Changing a minibinder against a PII-like signaling protein

The surface at issue lies on a PII-like signaling protein from Paraburkholderia and is built mostly from beta strands, with some loop and a short stretch of helix. A surface of this kind offers a partner both backbone groups and side chains to work with. The partner here was a 66-residue minibinder. Every structure and effect on binding below is a model's prediction, a plausible guess rather than a measurement.

Target sequence: MMKGYQLTFYTEQNKRHGHQTVVECLLSIAKVVGIHGATVVAAAEGVGHAGARHAARFFELADQPFQVIFAVTEGEAEALLEAVRAGNVPVFYTRCPIEFGLLGEHADTKHPVRR

Starting binder: MKIKLRSIRVDGERKVNVIILDDDGNVLAARPYPLAEPGVEVFAPVKTKNGEVVEVKIPPKDFKSN

Co-folded model of the target and the binder:
Amino acid sequence: MMKGYQLTFYTEQNKRHGHQTVVECLLSIAKVVGIHGATVVAAAEGVGHAGARHAARFFELADQPFQVIFAVTEGEAEALLEAVRAGNVPVFYTRCPIEFGLLGEHADTKHPVRR
Amino acid sequence: MKIKLRSIRVDGERKVNVIILDDDGNVLAARPYPLAEPGVEVFAPVKTKNGEVVEVKIPPKDFKSN
């Protein structure tokens, strides 16, 4: 079992920051700081999207809201946020304390990596 | 630059008005946001009329400002 944070970034599918979308910026930054495993959630399928609609109303997001979600340790969260700030990426985010890990195995001594 | 947070009511719902002032006291931004749920830290990118984006931590529901 690991302790850390869920970081959820709220943006739009085609919102741009420089030559990239905000989604592309976030994923690129996460890779540079060594964070693997992001979940990108879109409102395209009409299932469980109430949170995406609330964020769109809160920040006047367009019709295609996206969430980029990370489950990270405290150190990873600090590194990711510092890098996002350094990139001047204007993005709404939430930070929530979580415990996370793999079920059915003794993986608490390792950080799961999706590669 | 200064950031002020004021508890307000909008259509019967408690919100926080996020007010950004320049050094002369002129308002650069004033935007209401819903208060954050307990246990979740919420950070908003508030855009000023000068085009600057300021990261503001939104206070939780137990925020008192009056």

A script chose the changes and applied each set to the current lead, meaning the best design so far. Changes always refer to binder residues. The first lead was the starting binder, which the model could not place on the target with confidence.

Y33L/V42R likely made for a looser binder than the start. It traded an aromatic ring for leucine on strand 3 and put a long, charged side chain in place of valine on strand 4. Neither version had a reliable pose, so contacts could not explain the result.

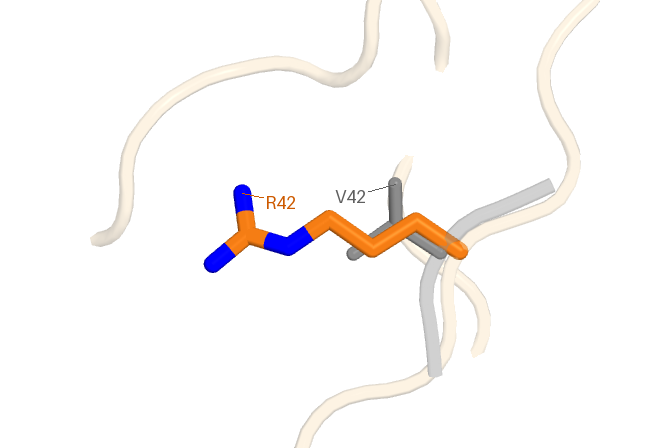
V42R, with the old binder laid onto the new pose; close-ups show the old side chain in gray, the new in orange and target residues in blue, though none is near enough here. Each close-up shows one of several predicted models, with close polar atoms joined by dashes; the discussion ignores those that don't recur across predictions.

Relative to the start, D11N/V42R/P45L made the predicted interaction weaker. It removed a negative charge from a loop and brought arginine and leucine into strand 4. The binder's position remained uncertain, and no single change could be blamed.

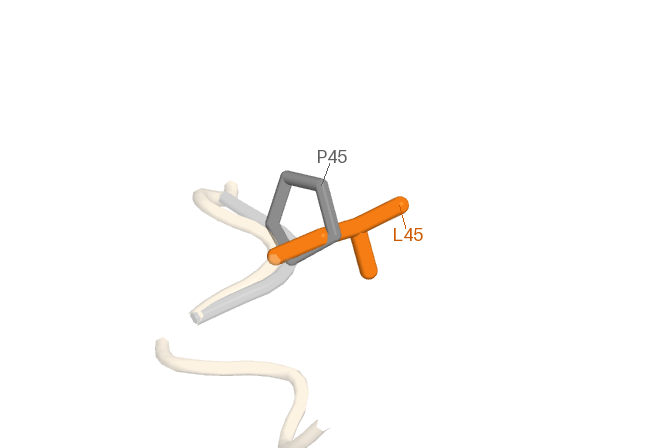
P45L, with the old binder laid onto the new pose and no target residue close enough to draw.

Y33F/E55K brought the expected affinity down. Strand 3 lost a hydroxyl group and a charge on strand 5 was reversed, with no trustworthy contacts before or after.

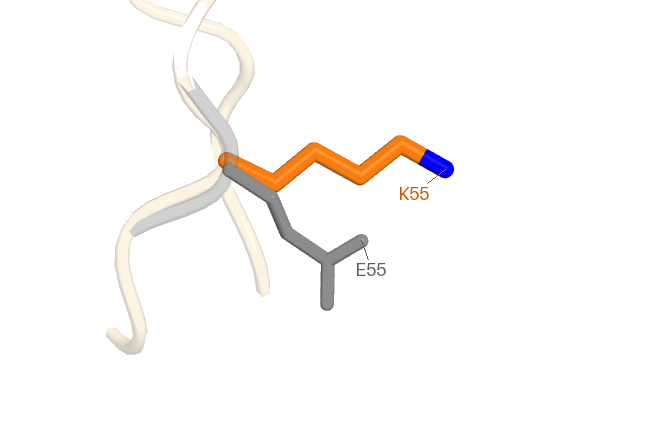
E55K, with the old binder overlaid on the new pose and no target residue in range.

The computed outcome for V40R, compared with the start, was a loss. A small hydrophobic loop residue became large and positively charged, and the model still found no convincing placement.

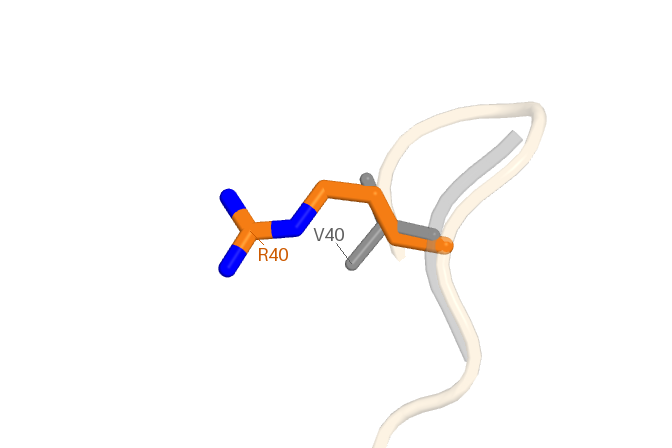
V40R, with the old binder superimposed on the new pose and no target residue nearby.

With G39P/F43Y, predicted binding moved downward. Proline restricts a loop that glycine leaves flexible, and tyrosine added a hydroxyl to a ring on strand 4. Without a dependable pose, there was no telling which mattered.

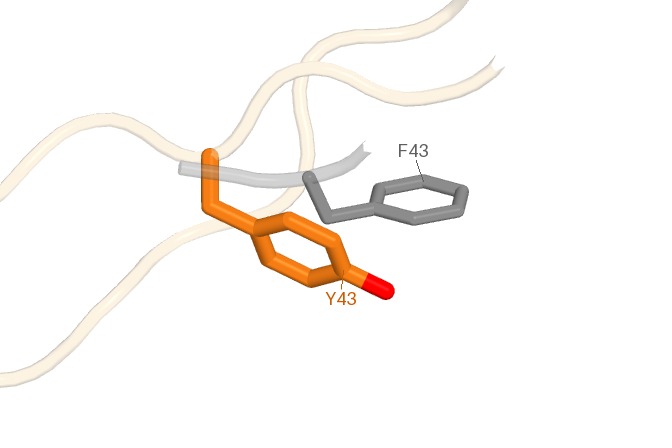
F43Y, with the old binder laid onto the new pose and no target residue within drawing distance.

By the model's reckoning, the P45K design was a weaker binder than the start. Replacing proline gives a strand back an amide hydrogen for pairing, but doing so with lysine did not settle the binder on the target.

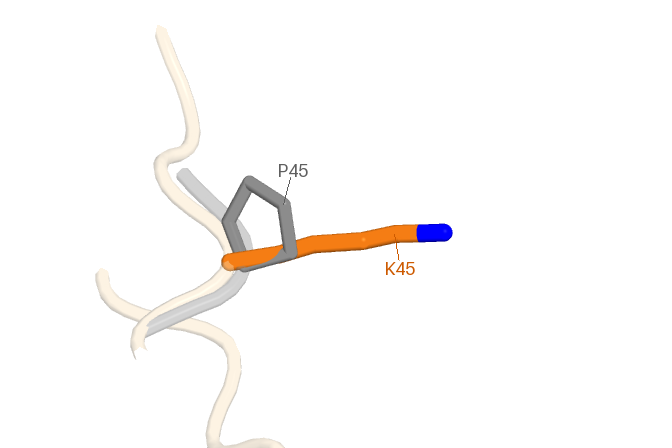
P45K, with the old binder overlaid on the new pose and no target residue near enough to show.

V40Q likely loosened binding relative to the start. Neutral glutamine thus fell short at this loop position, as arginine had. That might reflect a preference for a hydrophobic side chain, though there were no reliable contacts to check it against.

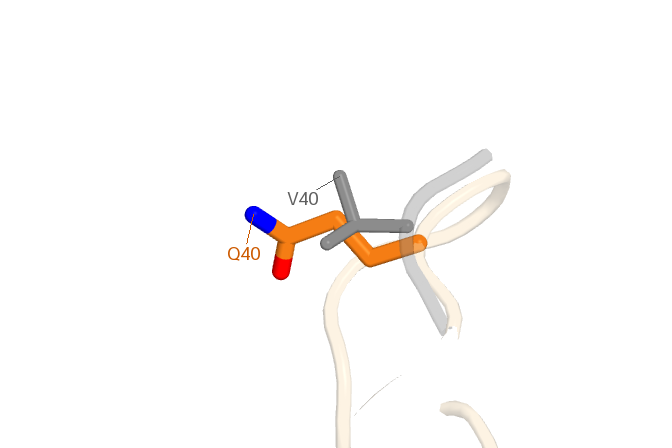
V40Q, with the old binder superimposed on the new pose and no target residue in range.

Against the start, P34W/V40G weakened the modelled interaction. A bulky ring replaced proline on strand 3, and loop position 40 lost its side chain. The pose was again unresolved, and the starting binder remained the current lead.

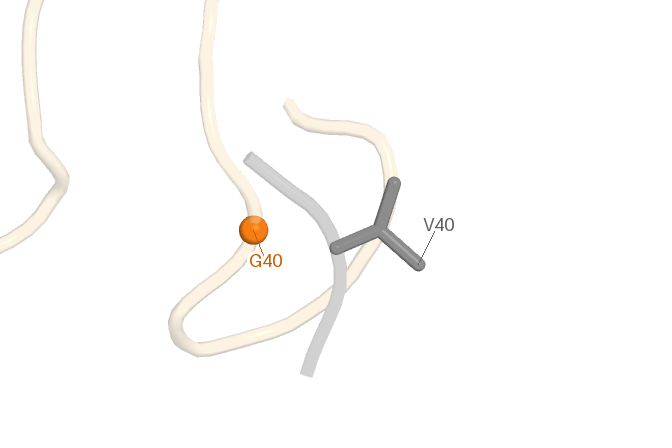
V40G, with the old binder laid onto the new pose and no target residue nearby.

D11N/R31Q/P45L brought the expected affinity up, and this design became the current lead. Where there had been no credible pose, there was now a defined interface. On strand 4, binder L45 formed a backbone-to-backbone hydrogen bond with target V91 and rested against target R85, V91 and Y93. On strand 3, binder Q31 lay against target Y10 and F92, while binder N11, in a loop, made no consistent contact.

Leucine plausibly suited this spot because it offers both a backbone able to pair and a hydrophobic side chain. Yet D11N and P45L had already appeared in a losing design alongside V42R. The difference could have come from gaining Q31, keeping V42 or both, so no one change earned the credit.

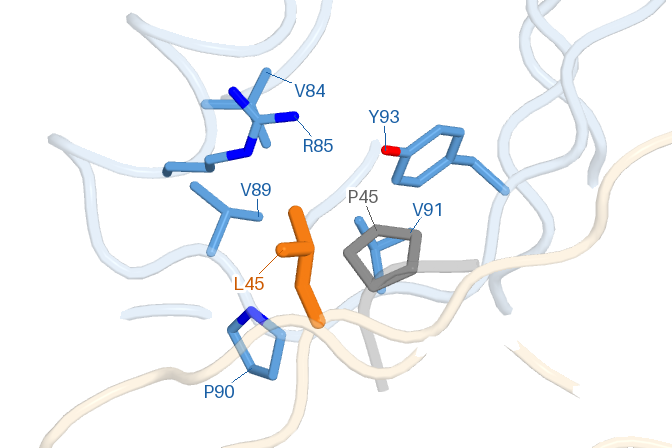
P45L beside target V84, R85, V89, P90, V91 and Y93, with the old binder laid onto the new pose.

The predicted outcome for Y33R/A44F, compared with the current lead, was a large loss. Binder Y33 had sat against target Y10 and F92, and binder A44 had also touched that phenylalanine. Afterward the model could no longer place the binder reliably. A charge may have been unwelcome on this aromatic patch, or a ring may have been too large for the space that alanine filled.

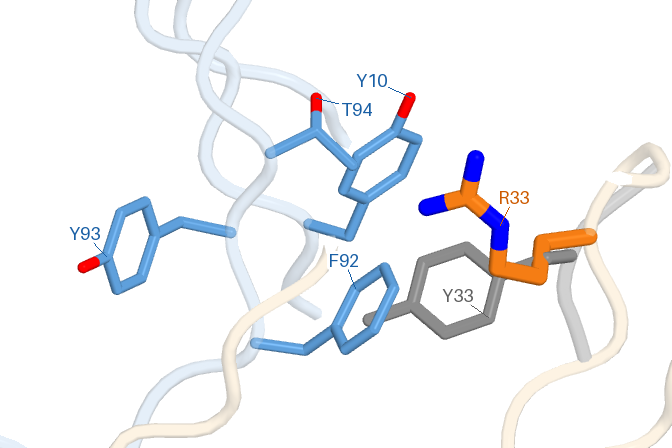
Y33R with target Y10, F92, Y93 and T94.

With E41W/V53N/E55D, computed binding moved sharply downward. In the lead, binder E41 paired with the backbone of target R95 and formed a salt bridge with its side chain. On strand 5, binder V53 touched target N88, while binder E55 formed a salt bridge with target R85 and both touched and hydrogen-bonded to target Y93. The new design had no dependable pose. Removing one acid and shortening the other could have disrupted the pairing with these arginines, though the more polar N53 may also have contributed.

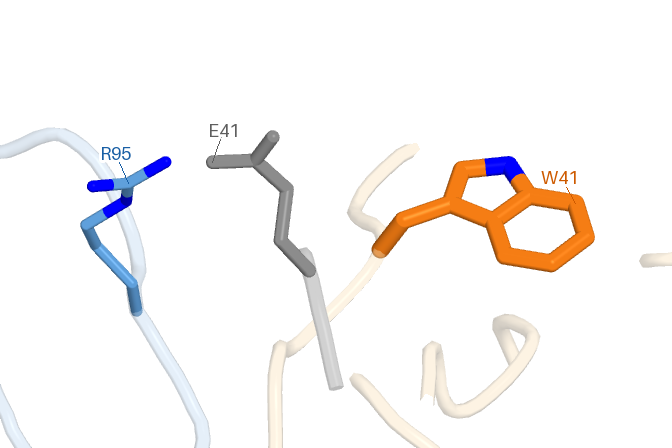
E41W with target R95, the variant laid onto the earlier design's pose.

By the model's reckoning, the I8F design was a stronger binder than the current lead, and it took over. Position 8, on strand 1, had no lasting target contact with either side chain, but the interface shifted elsewhere. Binder P34 and I58 gained contact with target F92, and the backbone of binder L35 gained a hydrogen bond to target Y10, while binder Q31 and Y33 lost touch with that tyrosine. The larger side chain presumably acted indirectly, perhaps by altering the binder's own packing.

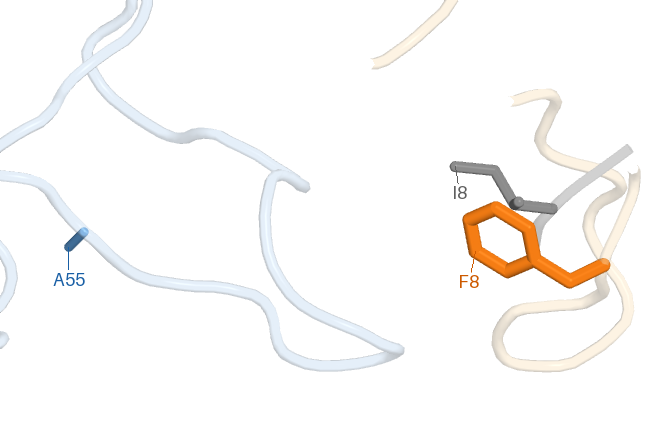
I8F with target A55.

P34S/F43W likely made the binder far looser than the current lead. Binder P34 had rested on target Y10 and F92, and binder F43 had met target Y93 through both backbone pairing and packing. With the changes, the pose became uncertain. Serine offers aromatic rings less nonpolar surface than proline does, and tryptophan may have been too bulky for the paired strands, but the two effects were not separated.

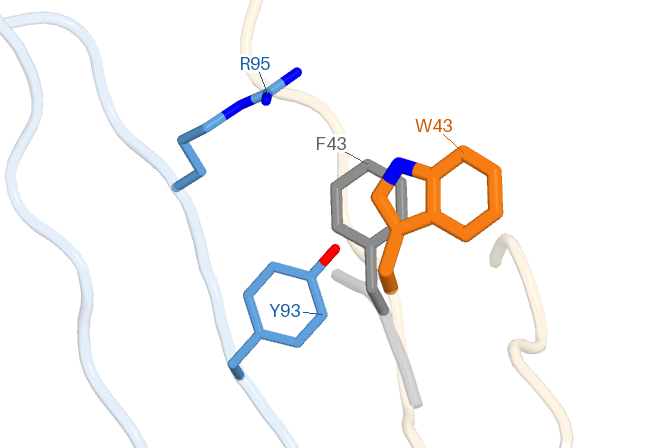
F43W with target Y93 and R95.

Relative to the current lead, F43M/E55D made the predicted interaction much weaker. Both original residues had engaged target Y93, binder F43 through backbone pairing and packing, and binder E55 through packing and a hydrogen bond, alongside its salt bridge to target R85. No reliable pose survived. Methionine lacks the flat ring of phenylalanine, and aspartate keeps the charge of glutamate with a shorter reach. Both designs containing E55D fared badly, which suggested that length mattered, although that change was never tried alone.

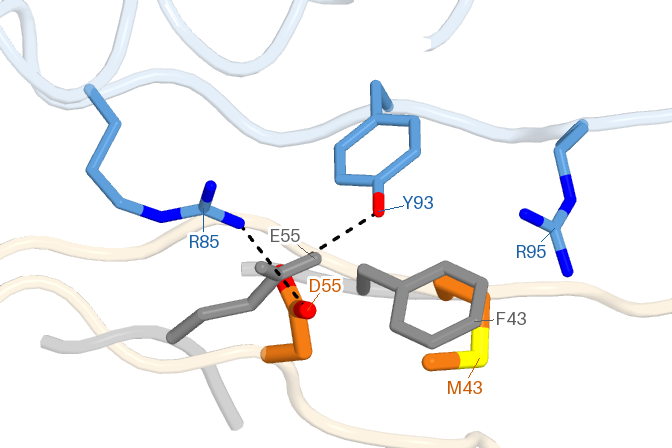
F43M/E55D with target R85, Y93 and R95.

V10E/Y33I raised the expected affinity, and both changes were carried forward. Binder position 10, on strand 1, had no consistent target contact before or after. Binder Y33 had also lacked one in the lead, whereas I33 lay against target Y10. Binder Q31 regained that tyrosine too, and binder L45 picked up target Y93 while losing target R85. The contact of binder P34 with target F92 disappeared, as did the hydrogen bond from binder L35 to target Y10. Isoleucine favors strands and packs well against rings, making it a plausible contributor, but an indirect effect of V10E could not be excluded.

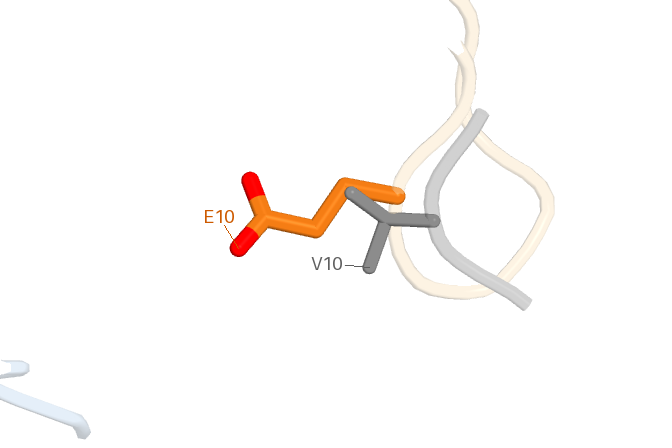
V10E, with the old binder overlaid on the new pose and no target residue close enough to draw.

The computed outcome for R6Y/A36P, compared with the current lead, was a large gain, and this design became the lead. Neither binder position 6, on strand 1, nor position 36, in a loop, held a steady target contact before or after. The only shift noted elsewhere was that binder E55 stopped packing against target Y93, so the contacts did not explain the gain. Proline may have stiffened the loop, or tyrosine may have stabilized the strand, but both ideas were conjecture.

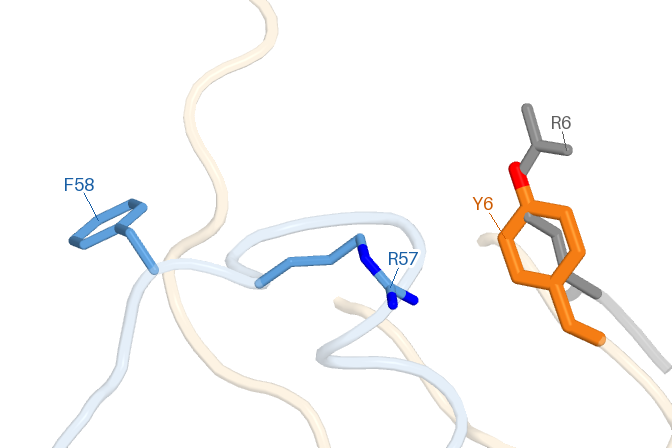
R6Y with target R57 and F58.

With P34L/F43L/A44Y, predicted binding fell steeply. In the lead, binder P34 touched target Y10, binder F43 paired with target Y93 and lay against Y93 and R95, and binder A44 touched target F92. The changed binder adopted a different pose. Its L34 made a backbone hydrogen bond to target Q13 and touched target Q13 and L61. Its L43 paired with the backbone of target V40 and A42 and rested on target V41. Its Y44 lay along target A42, A43 and A44 and hydrogen-bonded to target Q64. These new contacts apparently did not make up for the old ones. As with A44F, a large ring at binder position 44 may have crowded the original interface, though neither substitution was tested alone.

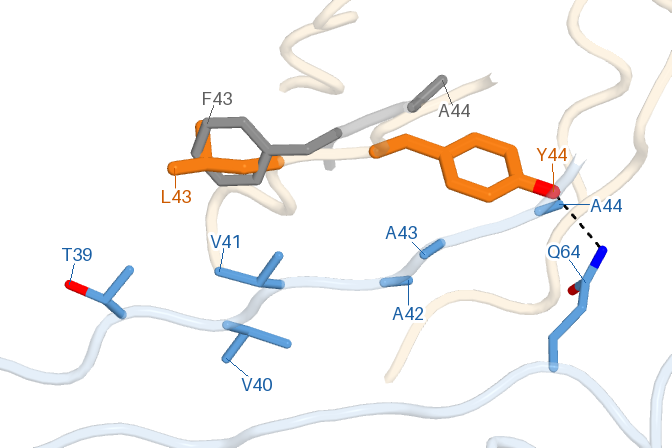
F43L/A44Y with target T39, V40, V41, A42, A43, A44 and Q64, the old binder laid onto the new pose.

The best design overall was therefore the one that added R6Y/A36P, carrying R6Y/I8F/V10E/D11N/R31Q/Y33I/A36P/P45L in all. It was predicted to bind far better than the start, and its interface was modelled with confidence.

Final binder: MKIKLYSFRENGERKVNVIILDDDGNVLAAQPIPLPEPGVEVFALVKTKNGEVVEVKIPPKDFKSN

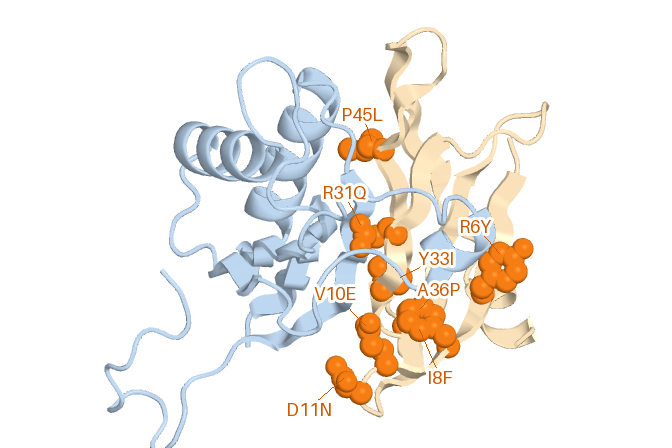
The whole final complex, with the target in pale blue, the binder in pale orange and the side chains that differ from the start as orange spheres.

Above all, the predictions favored a binder strand paired with the target's own, with the backbones of binder E41, F43 and L45 bonded to target R95, Y93 and V91, respectively. The preferred side chains were an acid at 41 for target R95, phenylalanine at 43 against target Y93 and R95, and leucine at 45 against target R85, V91 and Y93. Small hydrophobic residues filled in around them, with binder V40 on target T94 and C96, binder V42 on target T94, and binder A44 on target F92.

Around that strand, the predictions favored covering the target's aromatic patch, with binder V18, I20, A29 and Q31 on target F92, and binder Q31, I33 and P34 on target Y10. On strand 5, binder V53 met target N88, and a glutamate at 55 reached target R85 and Y93. Positions away from the interface also deserved attention, as I8F and R6Y/A36P showed.

The predictions disfavored arginine or glutamine at binder position 40 and lysine at 45, each tried alone on the starting binder. With less certainty, because the changes came in groups, they also argued against arginine at 33 or 42, large rings at 44, replacing P34 or F43, and removing or shortening the glutamates that faced the target's arginines.